The target is a resolvase HTH domain-containing protein from an uncultured Gammaproteobacteria bacterium.

Target sequence: MDEIKQLKKQTKLMRKKRYYKSKLEPKRSKLLLMHSKGASIAEIQRWLLSERIKVNYSTVYRFIKG

Starting antibody Fv, numbered sequentially along each chain: VH: QVQLQESGPGLVKPSETLSLTCTVSGGSINDDLYDYTWIRQSPGKGLEWIGHIDGNEDTTYNPSLKSRLTISIDTSKTQFSLKLSSVTAADTAIYYCVRINLRLESTIWGQGTMVTVSS VL: DIQMTQSPSSLSASVGDRVTITCQASQDIIINLNWYQQKPGKAPKLLIYDRSRLQTGVPSRFSGSGSGTDFTFTISSLQPEDIATYFCQHSQRGIWAFGGGTKVEIK

In silico complex, binder last:
């Protein structure tokens, strides 16, 4: 039972990662450039929202910095 | 006044599994704001990052250790742990647990615990 | 793997001196470089993140600069309490690596 629960959790996380990859990856060069020129993670998150991409702060942080 | 404390055996035999726990006190584990990190330090290799885990249990491991490494988190006990299998003398080090607040760019380190791998 | 080459491994300077430590990454890490201070018997402490941003409470005599593969850490006027070992660290793509450290002493 716990093994099936873990497998379903992994599937959900993989689907979430594919979604963010499809929305963020095309913008990777621009996002990295914005950060290197002094944009904060919060400012980048706000810019992504203006581009109709809603992602959590930690998602943006990990995409840009780690 | 969040504090981190490493615990576990200080002596581990070669080929066995090193197992450490970090207890986070004075705060809670938060899925979106924190990375929970293990770092070790030895005279021969200096500071070496081991890996991260977040509150969603998403892990990132040092590629050089990945095949031997498991990091886990227990949000109900505010603890995270390290298991490193098949240890050798090269794994002798001071092990630190670290919490990173992603929003504040702040780190909180444990005191460190010495682990010696020896027969 | 991105390797970090830090130099010098040690230095000795007088109070008030300008101290410069360099770190070179084996690949372009843009600005994803941090600097840590470790005093004897203590855990490392983050001083600078994202190449040049000072962590809260860090004195302004500490600074960082550079980009790409070449980075510099500077103490503009060395103080007695700055006796420590300093480390660079990259964090690109979720992977961390530390430089070998620079031990700073007062002569």
């Amino acid at each position: 039972m716990d093994e099936i629960k873990q497998l379903k959790k992994q599937t959900k996380l993989m689907r979430k990662k594919r979604y963010y990859k499809s929305k963020l990856e095309p913008k990777r060069s621009k996002l990295l450039l914005m950060h290197s020129k002094g944009a904060s993670i919060a400012e980048i998150q706000r810019w992504l929202l203006s581009e109709r991409i809603k992602v959590n702060y930690s998602t943006v942080y990990r995409f840009i910095k780690g | 006044q969040v504090q981190l404390q490493e615990s576990g055996p200080g002596l581990v035999k070669p080929s066995e599994t090193l197992s450490l726990t970090c207890t986070v006190s004075g705060g809670s584990i938060n899925d979106d704001l924190y990375d929970y990190t293990w770092i070790r330090q030895s005279p021969g290799k200096g500071l070496e990052w081991i890996g991260h885990i977040d509150g969603n249990e998403d892990t990132t491991y040092n590629p050089s250790l990945k095949s031997r490494l498991t990091i886990s988190i227990d949000t109900s006990k505010t603890q995270f742990s390290l298991k490193l299998s098949s240890v050798t003398a090269a794994d002798t080090a001071i092990y630190y647990c670290v919490r990173i607040n992603l929003r504040l760019e702040s780190t909180i380190w444990g005191q460190g615990t010495m682990v010696t791998v020896s027969s | 793997d991105i390797q970090m080459t830090q130099s010098p491994s040690s230095l000795s300077a007088s109070v008030g001196d300008r101290v410069t430590i360099t770190c070179q990454a084996s690949q372009d890490i843009i600005i994803n470089l941090n600097w840590y201070q470790q005093k004897p018997g203590k855990a490392p402490k983050l001083l600078i993140y994202d190449r040049s941003r000072l962590q809260t409470g860090v004195p302004s005599r500490f600074s960082g600069s550079g980009s790409g593969t070449d980075f510099t850490f500077t103490i503009s006027s060395l103080q007695p309490e700055d006796i420590a070992t300093y480390f660079c660290q990259h964090s690109q793509r979720g992977i961390w690596a530390f430089g070998g450290g620079t031990k700073v002493e007062i002569k």

All structures, and all judgments of whether binding rises, falls or holds, are computed rather than measured.

How does VH Asp58→Gly rate as a change to the starting design?

Result: Neutral, by prediction. Asp58 in CDR-H2 forms a salt bridge with target Lys17, while glycine makes no lasting contact, so this charge pair appears dispensable. The starting design remains the reference, the best design so far, on which each variant is built.

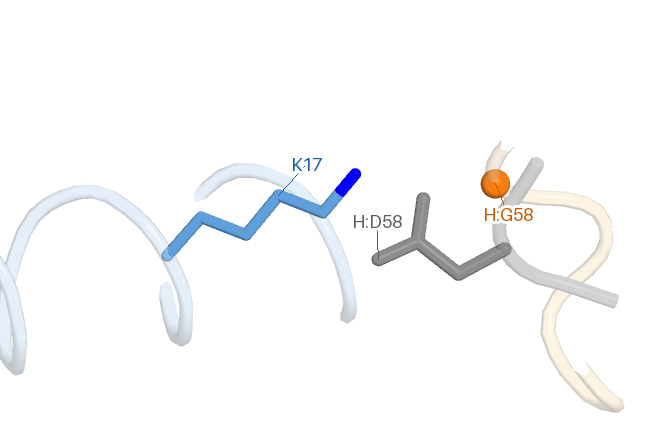
VH Asp58→Gly beside target Lys17, with the old side chain gray, the new one orange and target residues blue. In every panel, a dashed line is a polar contact in that particular model; only those that persist from model to model count as bonds in the text.

How does the VL Arg53→Pro variant bind compared with the reference?

Result: It is predicted to bind about as well. Proline gives up this CDR-L2 arginine's hydrogen bond to the backbone of target Gly38. Contacts appearing elsewhere, including VH Leu33 against target Tyr57, may compensate. The reference keeps Arg53.

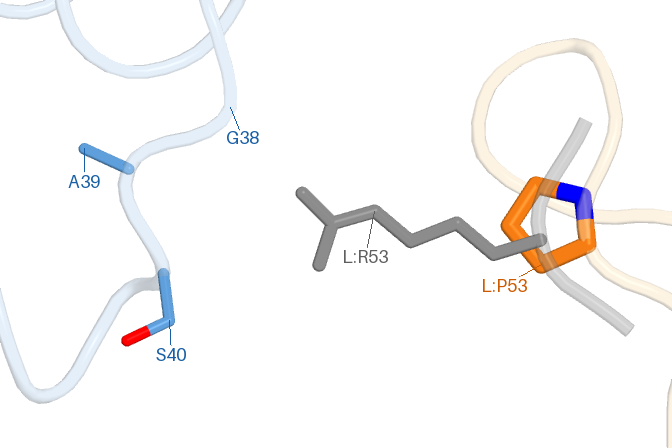
VL Arg53→Pro with target Gly38, Ala39 and Ser40.

Does VH Leu102→Phe help or harm binding?

Result: It harms predicted binding greatly. Leu102 in CDR-H3 rests against Ser58 and Tyr61 on a target helix. With phenylalanine the complex cannot be placed reliably, so there are no new contacts to explain the loss. Leucine stays.

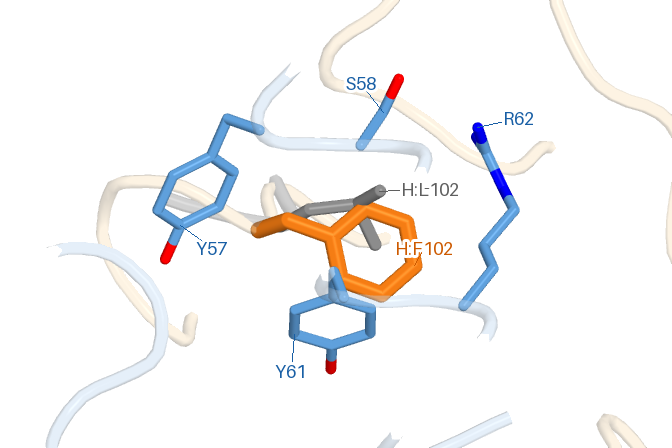
VH Leu102→Phe laid onto the reference pose, with target Tyr57, Ser58, Tyr61 and Arg62.

How does VH Arg103→Pro rate?

Result: Very harmful, by prediction. Arg103 in CDR-H3 lies against target Tyr57, and the variant has no dependable binding pose. Arginine can offer an aromatic ring both a long packing surface and a positive charge, and proline's lack of these may account for the loss. The change is dropped.

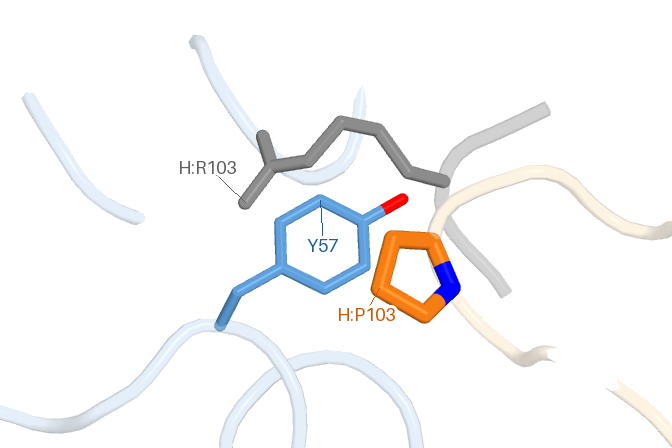
VH Arg103→Pro beside target Tyr57.

How does the VL Asn32→Phe variant compare with the reference?

Result: It is predicted to bind more tightly. Asn32 in CDR-L1 only grazes target His35, Ile64 and Lys65, whereas phenylalanine packs against target Leu32, His35 and Ile64. The ring probably covers a largely nonpolar patch that the small amide leaves open.

Elsewhere, salt bridges form from VL Arg93 to target Glu25 and from VH Asp32 to target Arg62. VH Leu33 meets target Tyr57, and VL Arg53 loses its hydrogen bond. This variant becomes the reference.

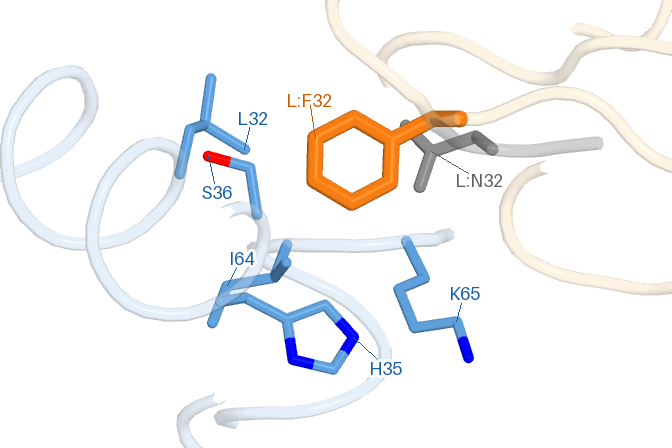
VL Asn32→Phe with target Leu32, His35, Ser36, Ile64 and Lys65.

Does VL Ile31→Ser help or harm?

Result: It harms predicted binding. Ile31 in CDR-L1 sits against target Ser36, a contact serine does not maintain, and VL Asp50 also loses its hydrogen bond to target His35. Serine is probably too small and polar to supply the packing. Isoleucine stays.

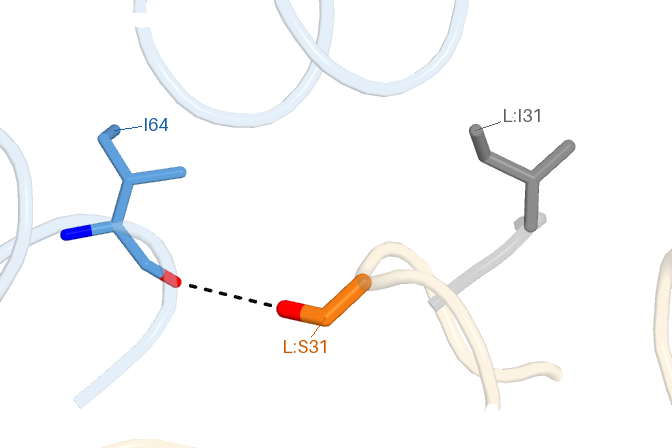
VL Ile31→Ser, with the old binder laid onto the new pose and target Ile64 drawn.

How does VH Leu102→Glu rate?

Result: Severely harmful, according to the model. Leucine now touches target Ser58, Tyr61 and Arg62, while the glutamate variant yields no trustworthy pose. Despite the nearby arginine, a carboxylate may be costly to strip of water in a spot suited to nonpolar packing. The reference stands.

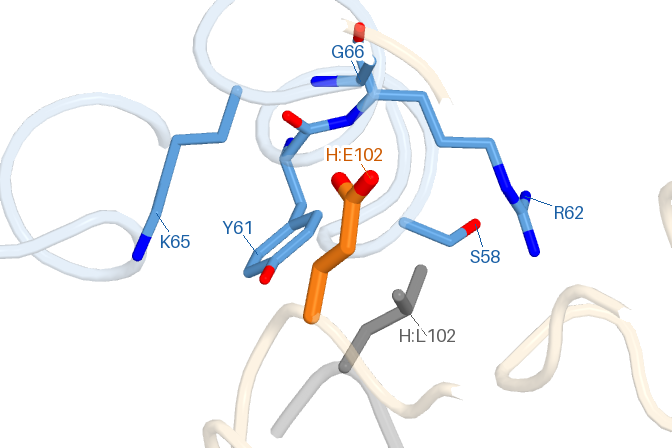
VH Leu102→Glu laid onto the reference pose, with target Ser58, Tyr61 and Arg62.

How does the VH Leu102→Ile variant bind relative to the reference?

Result: More weakly, the prediction says. Isoleucine keeps the contacts with target Ser58 and Tyr61 but loses Arg62. VH Leu33 also leaves target Tyr57, and hydrogen bonds from VL Asp50 and Ser91 disappear. Isoleucine branches closer to the backbone than leucine, so shape appears to matter as well as hydrophobicity. Leucine is retained.

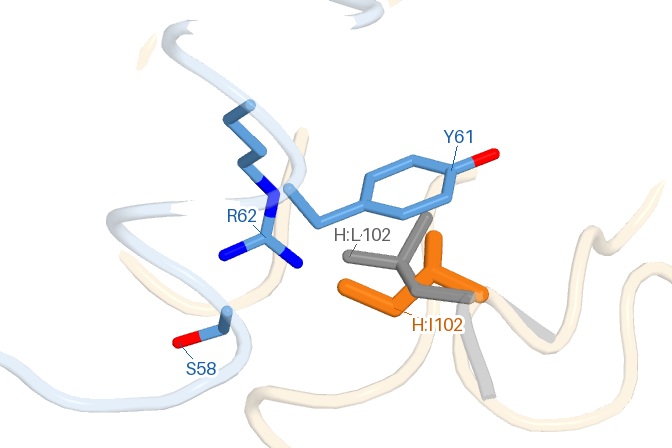
VH Leu102→Ile with target Ser58, Tyr61 and Arg62.

Does VH Arg103→Tyr help or harm?

Result: It does great harm to predicted binding. Arginine's contact with target Tyr57 gives way to a complex that cannot be modelled with confidence. Tyrosines can stack, but a neutral ring seems no substitute for the flexible, positive side chain here. Arginine stays.

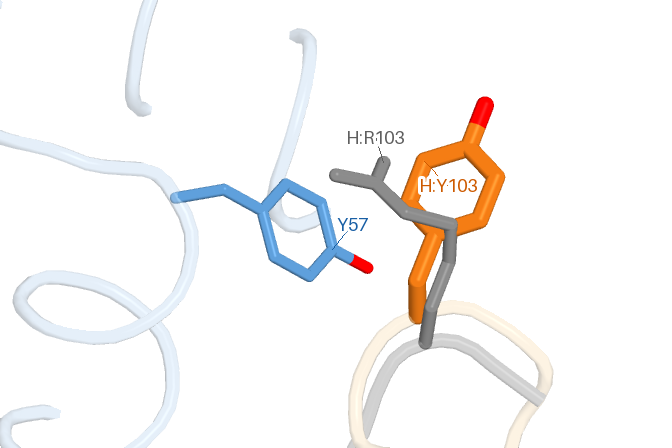
VH Arg103→Tyr beside target Tyr57.

How does VL Arg93→His rate?

Result: Harmful, by prediction. Arg93 in CDR-L3 forms a salt bridge with target Glu25 and lies against target Arg28 despite their like charges. Histidine, shorter and mostly uncharged, merely brushes target Gly66. VL Ile30 also loses target Leu32, and VL Ser91 loses a hydrogen bond. Arginine's reach and charge apparently outweigh any repulsion, and it is kept.

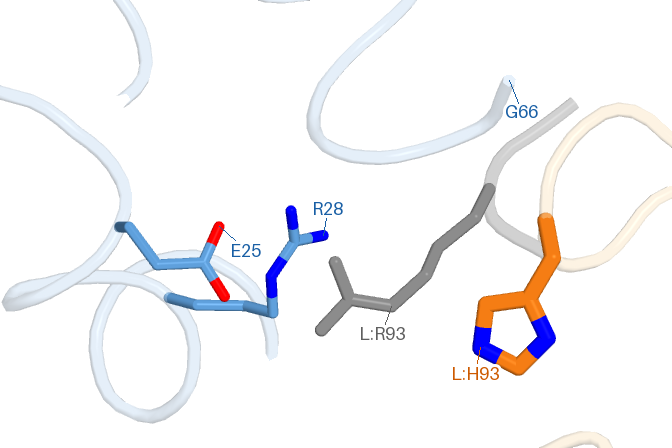
VL Arg93→His with target Glu25, Arg28 and Gly66.

How does the VL Ile30→Leu variant compare with the reference?

Result: It is expected to bind more tightly. Isoleucine at this CDR-L1 position contacts target Leu32, and leucine extends that to Ser36, a helical turn away. VL Phe32 also gains contact with target Ser36. Fuller packing along this helix seems to outweigh the lost hydrogen bond between VL Asp50 and target His35. This variant is the new reference.

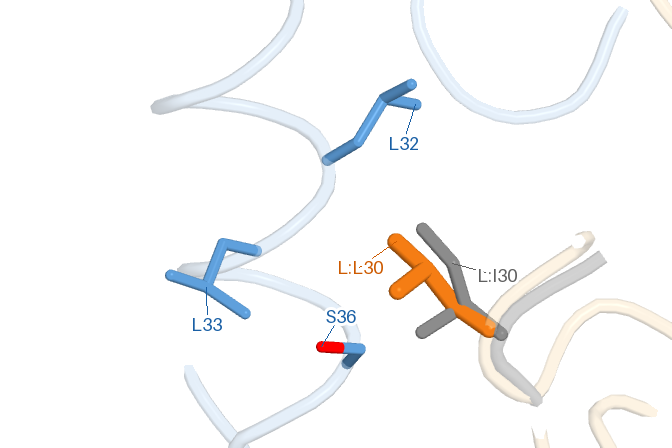
VL Ile30→Leu with target Leu32, Leu33 and Ser36.

Do VH Asp54→Gln, VH Glu57→Gly and VL Arg53→Lys together help or harm?

Result: They help predicted binding. In CDR-H2, Gln54 still lies against target Arg62 but trades a salt bridge for a hydrogen bond, and Gly57 gives up the salt bridge to target Lys9. Neither arginine nor lysine at VL 53 holds a steady contact.

VH Asn56 now packs against target Leu13, while VH Asp32 loses its salt bridge to target Arg62 and VL Ser91 loses a hydrogen bond. CDR-H2 may be settling into a better fit, but no single change can be credited. All three enter the reference.

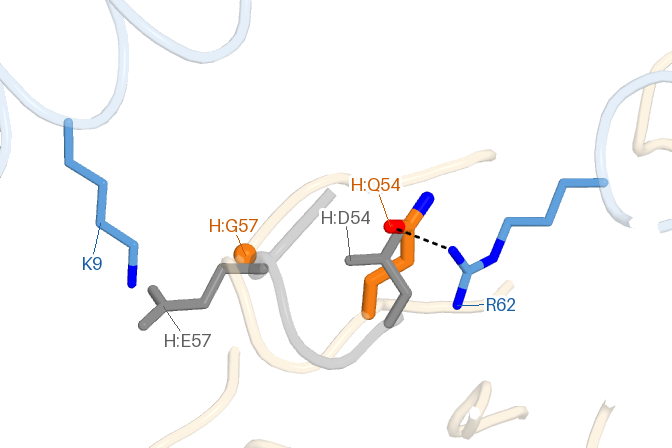
VH Asp54→Gln and Glu57→Gly with target Lys9 and Arg62.

How does VL Ile31→Val rate?

Result: Neutral, in the prediction. Valine preserves the contact with target Ser36, and VL Ser91 regains a hydrogen bond to the backbone of target Lys65. Given the earlier loss with serine, a modest branched, nonpolar side chain seems sufficient. The reference keeps isoleucine.

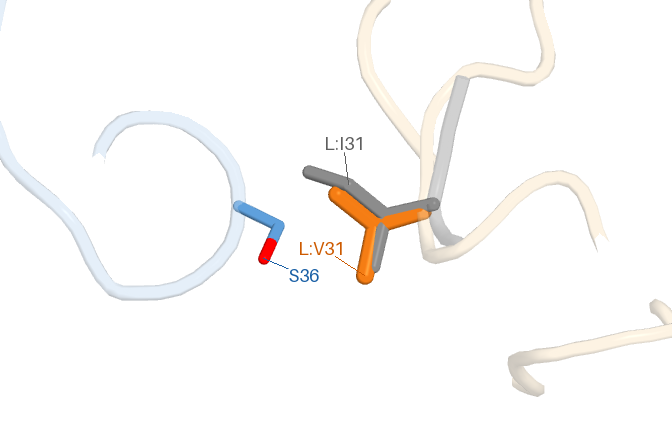
VL Ile31→Val beside target Ser36.

How does VH Leu102→Phe compare when made on the current reference?

Result: It is predicted to bind much as the reference does. Phenylalanine contacts target Ser58, Tyr61 and Arg62, just as leucine does. The same change was very damaging in the starting design, so tolerance of the ring apparently depends on the rest of the interface, though the contacts do not show how. Leucine stays.

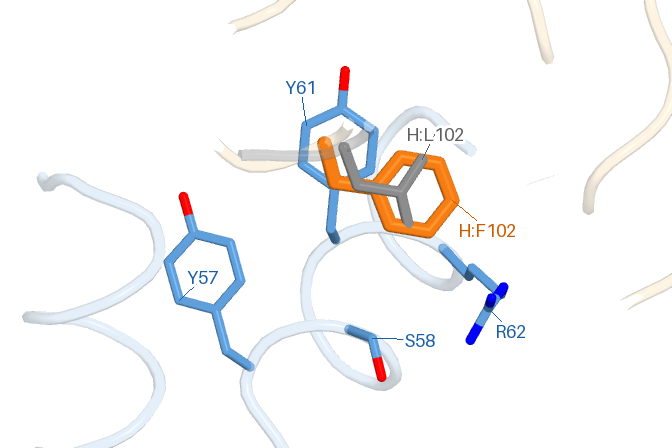
VH Leu102→Phe with target Tyr57, Ser58, Tyr61 and Arg62.

Does VL Leu30→Tyr help or harm?

Result: Neither, really, as modelled. Tyrosine keeps leucine's contacts with target Leu32 and Ser36 and adds Leu33, while VL Ser91 hydrogen-bonds to the backbone of target Lys65. There seems to be room for a ring, but the added contact brings no clear gain. The reference is unchanged.

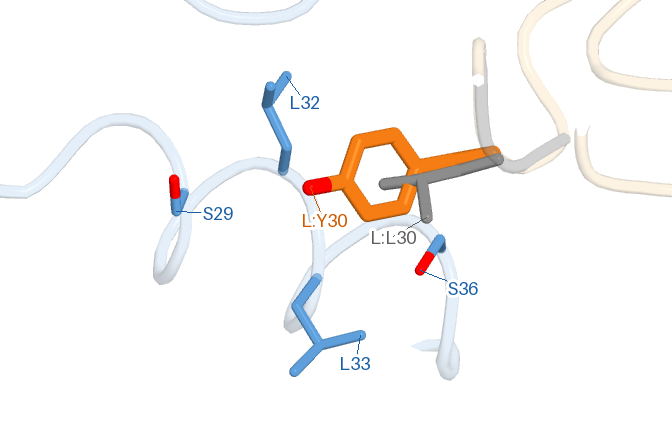
VL Leu30→Tyr with target Ser29, Leu32, Leu33 and Ser36.

How do VH Tyr34→Leu, VH Gln54→Arg and VL Phe32→Asn rate together?

Result: Harmful, by prediction. In CDR-H1, Leu34 loses the backbone hydrogen bond that Tyr34 makes to target Arg62. VH Arg54 replaces glutamine's hydrogen bond to that residue with a close like charge, although VH Asp32 regains its salt bridge there.

VL Asn32 only skims target Leu32, His35 and Ile64, where phenylalanine packs against these as well as Ser36 and Lys65. Undoing that earlier gain probably contributes, but the blame cannot be apportioned. None of the changes is kept.

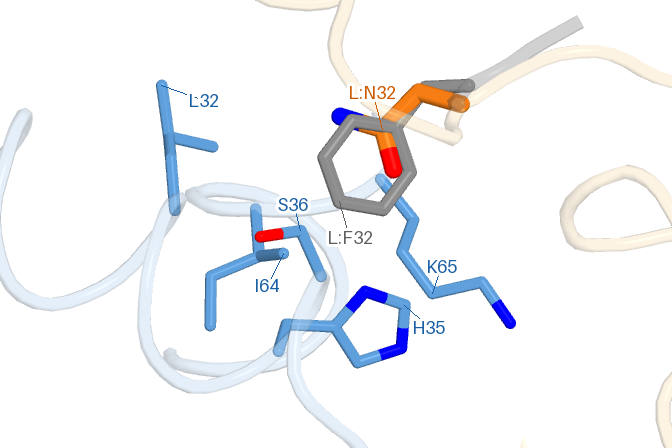
VL Phe32→Asn with target Leu32, His35, Ser36, Ile64 and Lys65.

How does the VH Arg103→Asp variant bind compared with the reference?

Result: Far more weakly, by prediction. Arginine lies against target Tyr57, but with the short, negative aspartate no reliable pose emerges. Together with the proline and tyrosine variants, this suggests a need for arginine's length and charge, or for the loop shape it supports. Arginine stays.

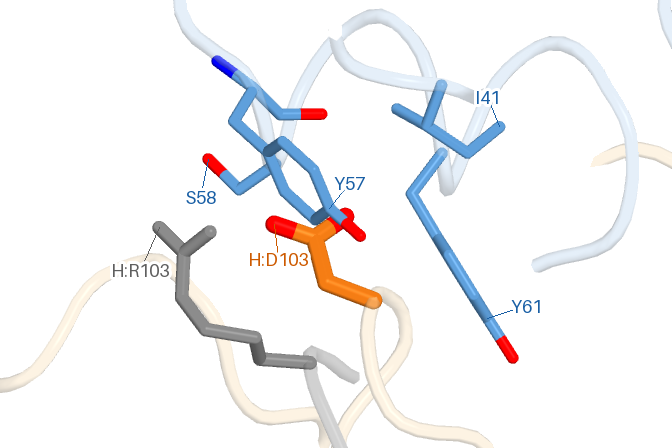
VH Arg103→Asp laid onto the reference pose, with target Ile41, Tyr57, Ser58 and Tyr61.

The best design overall carries VH Asp54→Gln and Glu57→Gly with VL Ile30→Leu, Asn32→Phe and Arg53→Lys. Its interface is modelled with confidence, and it is predicted to bind far better than the start.

Final sequences: VH: QVQLQESGPGLVKPSETLSLTCTVSGGSINDDLYDYTWIRQSPGKGLEWIGHIQGNGDTTYNPSLKSRLTISIDTSKTQFSLKLSSVTAADTAIYYCVRINLRLESTIWGQGTMVTVSS VL: DIQMTQSPSSLSASVGDRVTITCQASQDILIFLNWYQQKPGKAPKLLIYDRSKLQTGVPSRFSGSGSGTDFTFTISSLQPEDIATYFCQHSQRGIWAFGGGTKVEIK

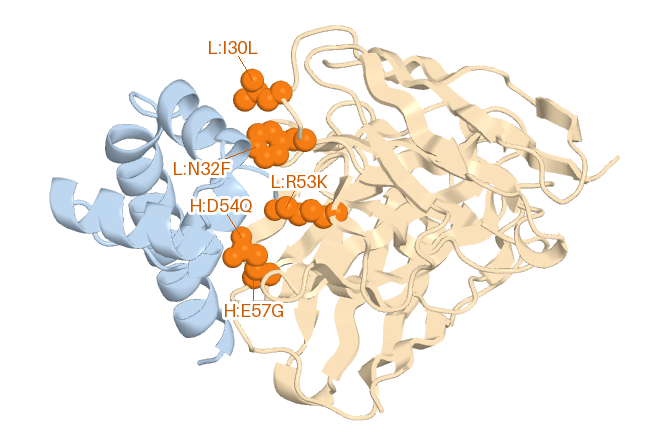
The whole final complex, with the target pale blue, the binder pale orange and side chains that differ from the start as orange spheres.

What does this target want from a binder?

The predictions favor close packing on two neighboring surfaces. Around target Leu32, His35, Ser36 and Ile64, they favor a nonpolar CDR-L1: phenylalanine at VL 32, leucine or tyrosine at VL 30, and isoleucine or valine at VL 31. On the helix bearing target Tyr57, Tyr61 and Arg62, they favor arginine at VH 103 and leucine at VH 102, where phenylalanine is tolerated only in the improved design.

Among charged contacts, they favor keeping VL Arg93 near target Glu25. VH Asp35 pairs with target Arg62, and VH Glu105 and VL Asp50 with target Lys65, though these positions are untested. The salt bridges to target Lys9 and Lys17 appear expendable.

The predictions argue against small polar residues at VL 31 and 32, histidine at VL 93, glutamate or isoleucine at VH 102, and proline, tyrosine or aspartate at VH 103.